# A nanobody interface with a response regulatory domain

The target is a response regulatory domain-containing protein from Hyphomicrobiales.

Target sequence: MIARRVLILEDSLIIAMEAEEILHEIGVDTVEIASNLEQAIAAINADRYDFALLDVNLGEAMSFGFARLLMERGIPFGFVSGYSNTQDFPPDMQDVPLLVKPFDEMAMQHFLGKLFDDK

Starting nanobody, numbered sequentially rather than by an antibody scheme: QVQLVETGGGLVQPGGSLRLSCTASGFTFSKRFMNWVRQAPGKGLEWLSRIDRNGSSTKYADSVKGRFTISRDNAKNTLYLQMNSLQPDDTAVYFCARLERGSSSSDDGGFSWGQGTQVTVSS

Backbone model:
Amino acid sequence: MIARRVLILEDSLIIAMEAEEILHEIGVDTVEIASNLEQAIAAINADRYDFALLDVNLGEAMSFGFARLLMERGIPFGFVSGYSNTQDFPPDMQDVPLLVKPFDEMAMQHFLGKLFDDK
Amino acid sequence: QVQLVETGGGLVQPGGSLRLSCTASGFTFSKRFMNWVRQAPGKGLEWLSRIDRNGSSTKYADSVKGRFTISRDNAKNTLYLQMNSLQPDDTAVYFCARLERGSSSSDDGGFSWGQGTQVTVSS
């Protein structure tokens, strides 16, 4: 499936812009960037999204609470993290697809394959 | 090889305007997002603005929003920055920049950039 509208929740503008450009290269139509939880919540209340990319650590907050909101709304998502280890994630989120920083187009394509690969 | 050449800097009085240009070569300019960054004396790099491939989407740092306008001409491989209402703390070397794909953070912030053009705002 080709994702048309994507939300990125990421407090680092450099990382968010890198992800945005890569997603456009892969064929995503629209990418919205939220730099904090308030912006992310406002974004999903205002528009629909085909999936979301959530940085785990937003500086002063973690994204797990927002991830639960996405689960409730049936919005697919995956995590972005500087670590490949998910042992500290909530138990029900340890199998959520993970994109490890730094990433490139190949890593993003592989990650999206896992995100939309249905069992 | 990637080359980015910035021009249009100079000395201007507070409240003045300048238009910066950046000519790109060595890559397909029309397929890349482009950026302006600056470095004031004794400070690190400050990201200012980015523009998508066709100019339909732009973003600005709060410090320049409403005063600076990014644009591009893909037929000329040229990126522009219109700077209005310039103030002394806008004094810096201004760089045209392309974000590197997939690279780790580096001392240069993950950008390819040119040699820069000096903007000095002084009465």

All structures and outcomes here come from computational prediction, not from an assay.

## The binder's face against target M17 and its neighbours

Problem: How do K59→Y in CDR2 and L99→Y in CDR3 affect the bound state?

Solution: It is predicted to be strongly destabilised. Binder L99 originally rests against target M17 and E18, while K59 has no stable partner. The mutant cannot be placed reliably. Tyrosine may be too bulky at 99, but either edit could be responsible, and both are dropped.

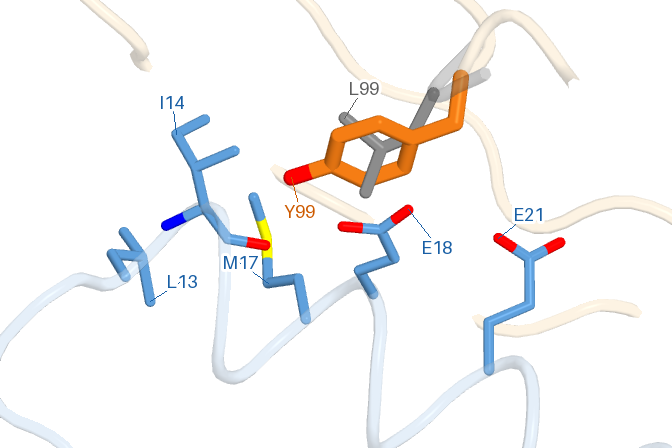
L99→Y overlaid on the earlier pose, with the old side chain gray, the new one orange, and target L13, I14, M17, E18 and E21 blue. Throughout, dashed lines are the polar contacts of just the one model drawn; some don't hold up in repeat predictions, and the text doesn't count them.

Problem: Is a mutant with L99→V and G102→W, both in CDR3, likely to gain or lose affinity?

Solution: It is predicted to lose a great deal. Valine has less reach than leucine toward target M17, and tryptophan replaces a glycine whose backbone hydrogen-bonds to target E18. With no dependable pose, lost packing and crowding are both only possibilities.

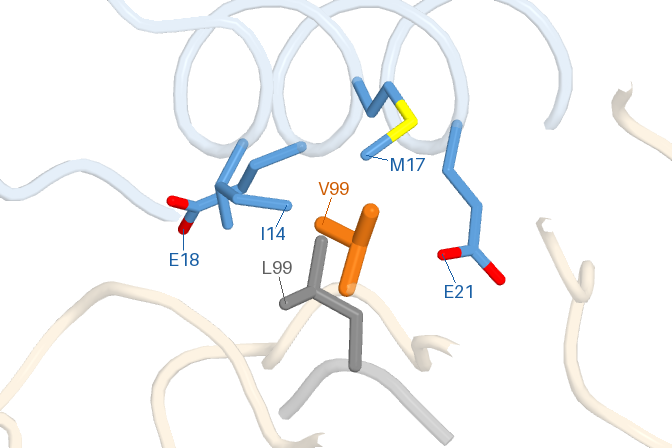
L99→V beside target I14, M17, E18 and E21.

Problem: Is N35→P in CDR1 a downgrade from the best design so far?

Solution: Yes, a predicted downgrade. Binder N35 only grazes target M17, and the mutant's placement is uncertain. Proline removes a backbone hydrogen-bond donor, so it may disturb the nanobody's own structure.

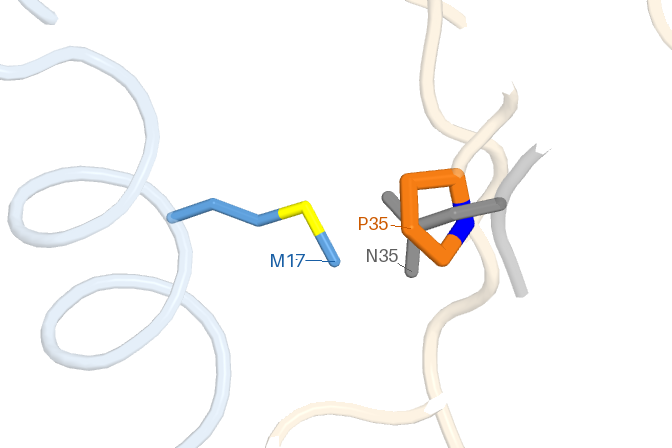
N35→P near target M17.

Problem: Does F33→T in CDR1 make binding tighter, looser or the same?

Solution: Looser, in the model. Binder F33 lies against target E20, E21 and H24, with a backbone hydrogen bond to E21. No clear pose emerges with threonine, which probably cannot cover the helix surface as a broad ring does.

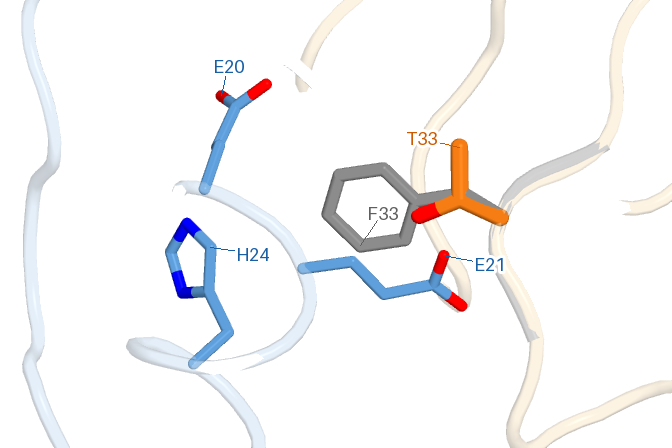
F33→T overlaid on the earlier pose, with target E20, E21 and H24.

Problem: What do N35→I and the CDR2 edit R50→M do to the bound state?

Solution: The modelled complex is greatly destabilised. Binder R50 leans on target M17 and forms a salt bridge with target E20, which neutral methionine cannot reproduce. That loss is a plausible cause, but the mutant's pose is unresolved and the edit at 35 may contribute.

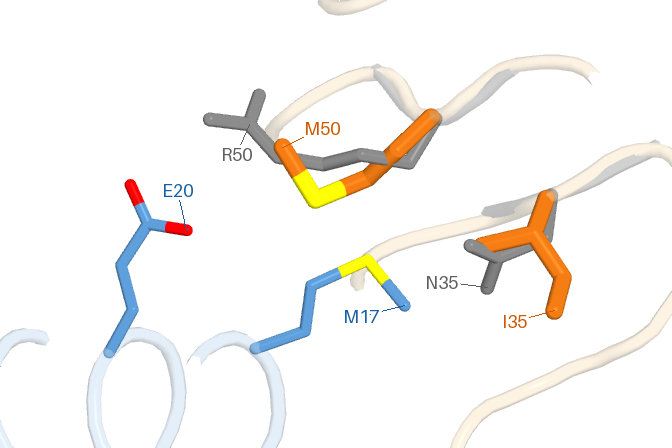
R50→M and N35→I overlaid on the earlier pose, with target M17 and E20.

Problem: Should K59→W gain or lose affinity?

Solution: It is expected to lose affinity. Binder K59 makes no lasting contact in the starting design, and the mutant has no trustworthy pose, so contacts do not explain the result.

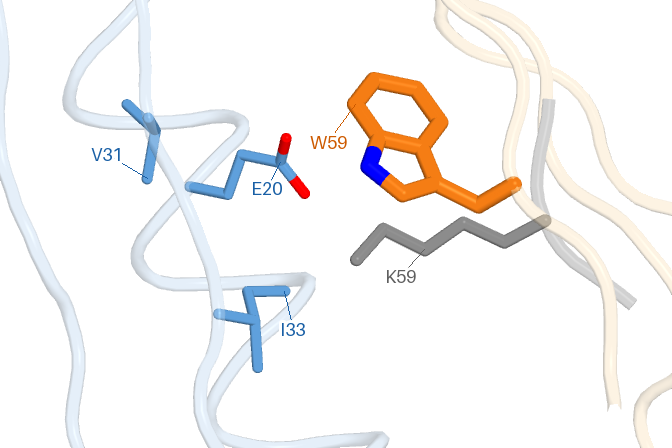
K59→W near target E20, V31 and I33.

Problem: Should N35→W count as a downgrade?

Solution: Yes, a large one by prediction. The small binder asparagine at the edge of target M17 becomes the largest side chain, and the binding geometry turns uncertain. Proline, isoleucine and tryptophan here all appear in poorer mutants, suggesting that the site suits a small polar residue. The starting design remains the best so far.

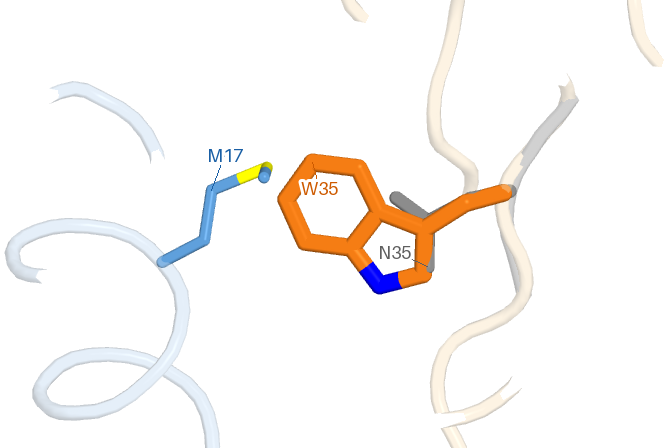
N35→W overlaid on the earlier pose, with target M17.

## Around target I14, E18 and the nearby loop

Problem: What is the verdict on G102→N with S103→T in CDR3: tighter, looser or the same?

Solution: Predicted binding is about the same. Binder G102's backbone hydrogen bond to target E18 gives way to glancing contacts with target E18, P102, F103 and D104. Binder T103 loses serine's faint touch on target E18. These changes may offset each other, and neither edit is kept.

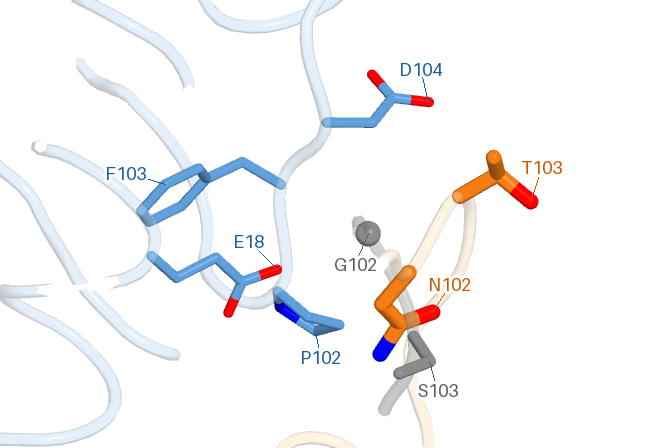
G102→N and S103→T with target E18, P102, F103 and D104.

Problem: How does D108→F in CDR3 affect the bound state?

Solution: It is predicted to be stabilised. Binder D108 has no consistent partner, whereas phenylalanine packs against target I14. Binder S104 also gains packing against target P102. Covering a hydrophobic side chain probably helps, as may removing a negative charge near an acidic target. The edit is carried forward.

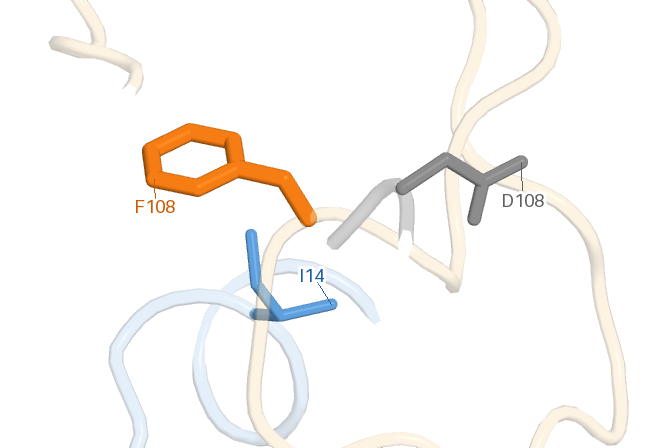
D108→F beside target I14, with the old binder overlaid on the new pose.

Problem: Are R53→N in CDR2 and S106→G in CDR3 likely to raise or lower affinity?

Solution: Computed affinity rises. Binder position 53 shifts its light contact from target E25 to H24, while position 106 skims target S12, I14 and I15 as before. Binder S104 gains a hydrogen bond to target E18. Glycine may let the loop settle, though neither edit is tested alone. Both join the best design so far.

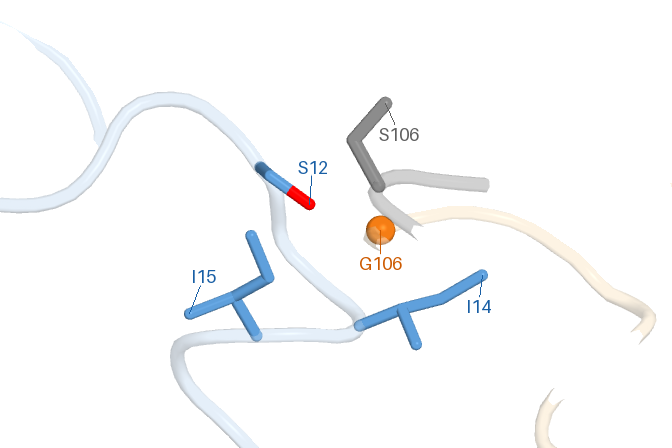
S106→G beside target S12, I14 and I15.

Problem: Is K59→H with G102→R a step down from the best design so far?

Solution: Yes, a steep predicted drop. Binder position 59 trades a slight touch on target I33 for one on E20. Binder R102 only brushes target E18, losing glycine's backbone bond. Binder S104 also loses its backbone bond to target E18, its packing against target P102 and its bond to target F103's backbone. This suggests a displaced CDR3, although the edits cannot be separated. Neither is kept.

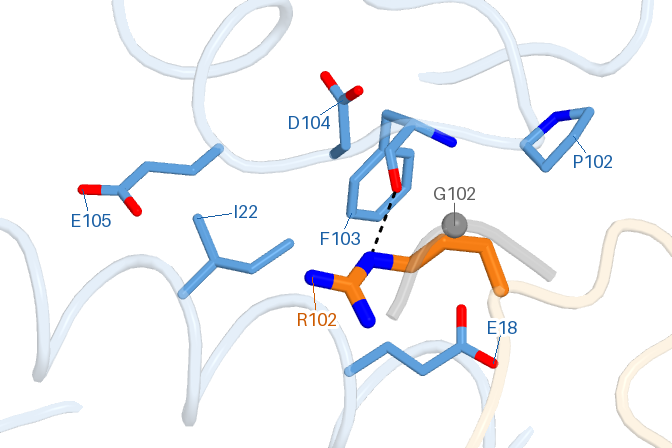
G102→R with target E18, I22, P102, F103, D104 and E105.

Problem: Do S104→Y and F108→L in CDR3 tighten binding, loosen it or leave it alone?

Solution: They loosen it in the model. Binder S104 hydrogen-bonds to target E18 and the backbone of target F103, and nestles against target K101 and P102. Tyrosine instead lies against target I14, I15 and E18. Binder L108 still covers target I14, now joined by binder L99. The new packing apparently fails to repay the lost hydrogen bonds, though F108→L may share the cost.

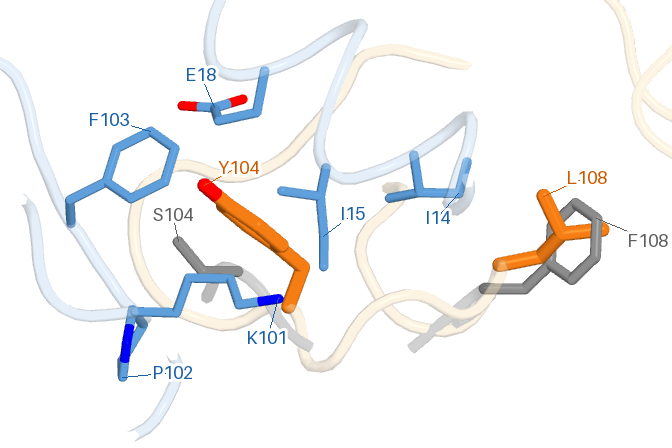
S104→Y and F108→L with target I14, I15, E18, K101, P102 and F103.

Problem: What does S104→E alone do to the bound state?

Solution: The predicted complex is destabilised. Of serine's contacts, glutamate keeps only the packing against target P102. Like tyrosine, it seems too large to bridge helix and loop with hydrogen bonds, and target E18 may also repel it. Serine stays.

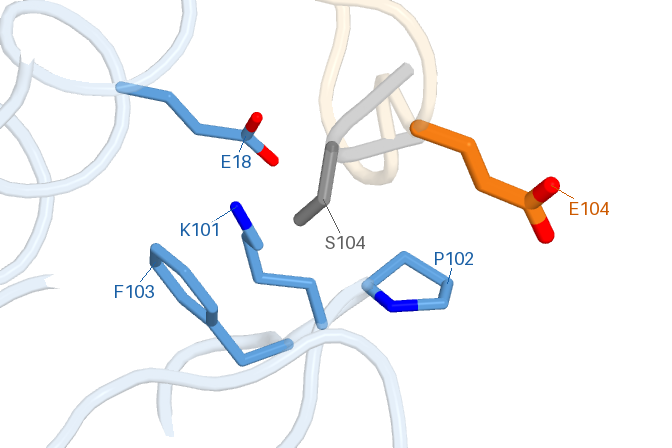
S104→E with target E18, K101, P102 and F103.

## The helix surface around target E21

Problem: Is R32→H in CDR1 likely to gain or lose affinity?

Solution: A large loss is predicted. Binder R32 forms a salt bridge with target E21, while histidine finds no steady partner. Shorter and mostly neutral, it probably lacks both the reach and the charge, so arginine stays.

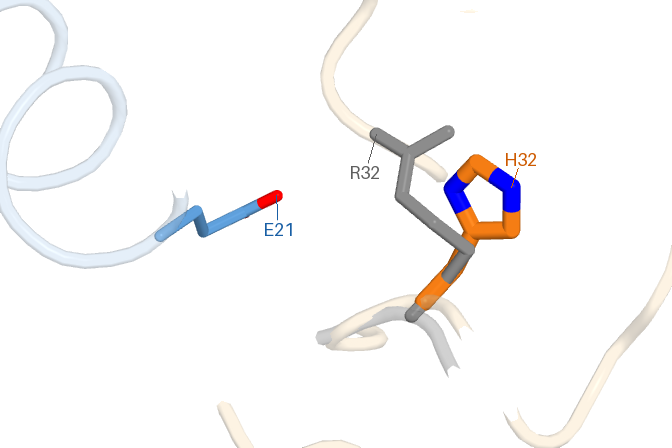
R32→H beside target E21.

Problem: Is R101→L in CDR3 a downgrade?

Solution: No, a predicted upgrade, and it is kept. Binder R101 forms salt bridges with target E21 and E25 and rests against target I22. Leucine instead packs along target E18 and E21. Meanwhile, binder R50 loses its packing against target M17, and binder S104 gives up a hydrogen bond to target E18. The contacts alone do not explain the gain, but leucine may fit well against the glutamates' nonpolar stems.

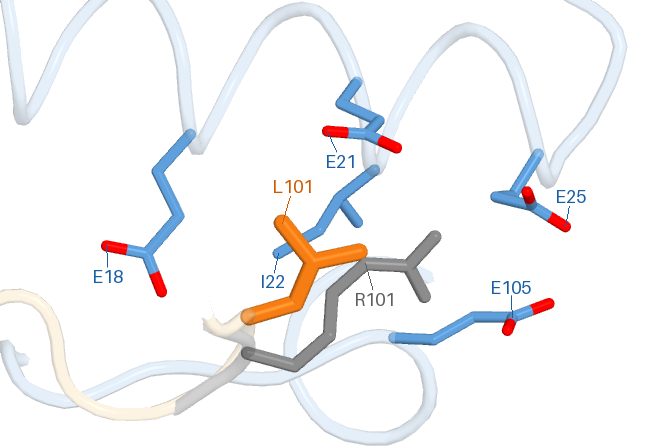
R101→L with target E18, E21, I22, E25 and E105.

## What this target wants

The overall best design carries R53→N, R101→L, S106→G and D108→F. Its interface is confidently modelled, and it is predicted to bind far better than the start.

Final sequence: QVQLVETGGGLVQPGGSLRLSCTASGFTFSKRFMNWVRQAPGKGLEWLSRIDNNGSSTKYADSVKGRFTISRDNAKNTLYLQMNSLQPDDTAVYFCARLELGSSSGDFGGFSWGQGTQVTVSS

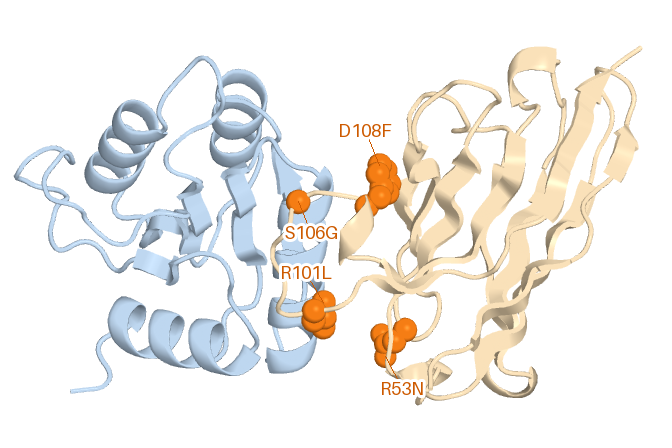
The final complex, with the target pale blue, the binder pale orange and the side chains that differ from the start as orange spheres.

The predictions favor positive charge at particular sites along the acidic helix: binder R32 pairs with target E21, and binder R50 and K59 with target E20. At binder position 101, however, leucine is preferred to arginine.

They also favor broad hydrophobic cover. Binder F33 lies over target E20, E21 and H24, binder W47 and L99 meet target M17, and binder F108 and F111 cover target I14. W47 and F111 are never edited, so their roles rest on modelled contacts alone.

Small residues supply hydrogen bonds. The backbone of binder G102, S103 and S104 engages target E18, binder S104 also reaches the target loop at F103, and binder N53 bonds to target H24.

The predictions argue against shrinking binder R32 or F33, replacing N35, or putting tryptophan at 59 or glutamate at 104. Less directly, paired edits also count against replacing binder R50 or L99 and against very bulky side chains at 102 or 104.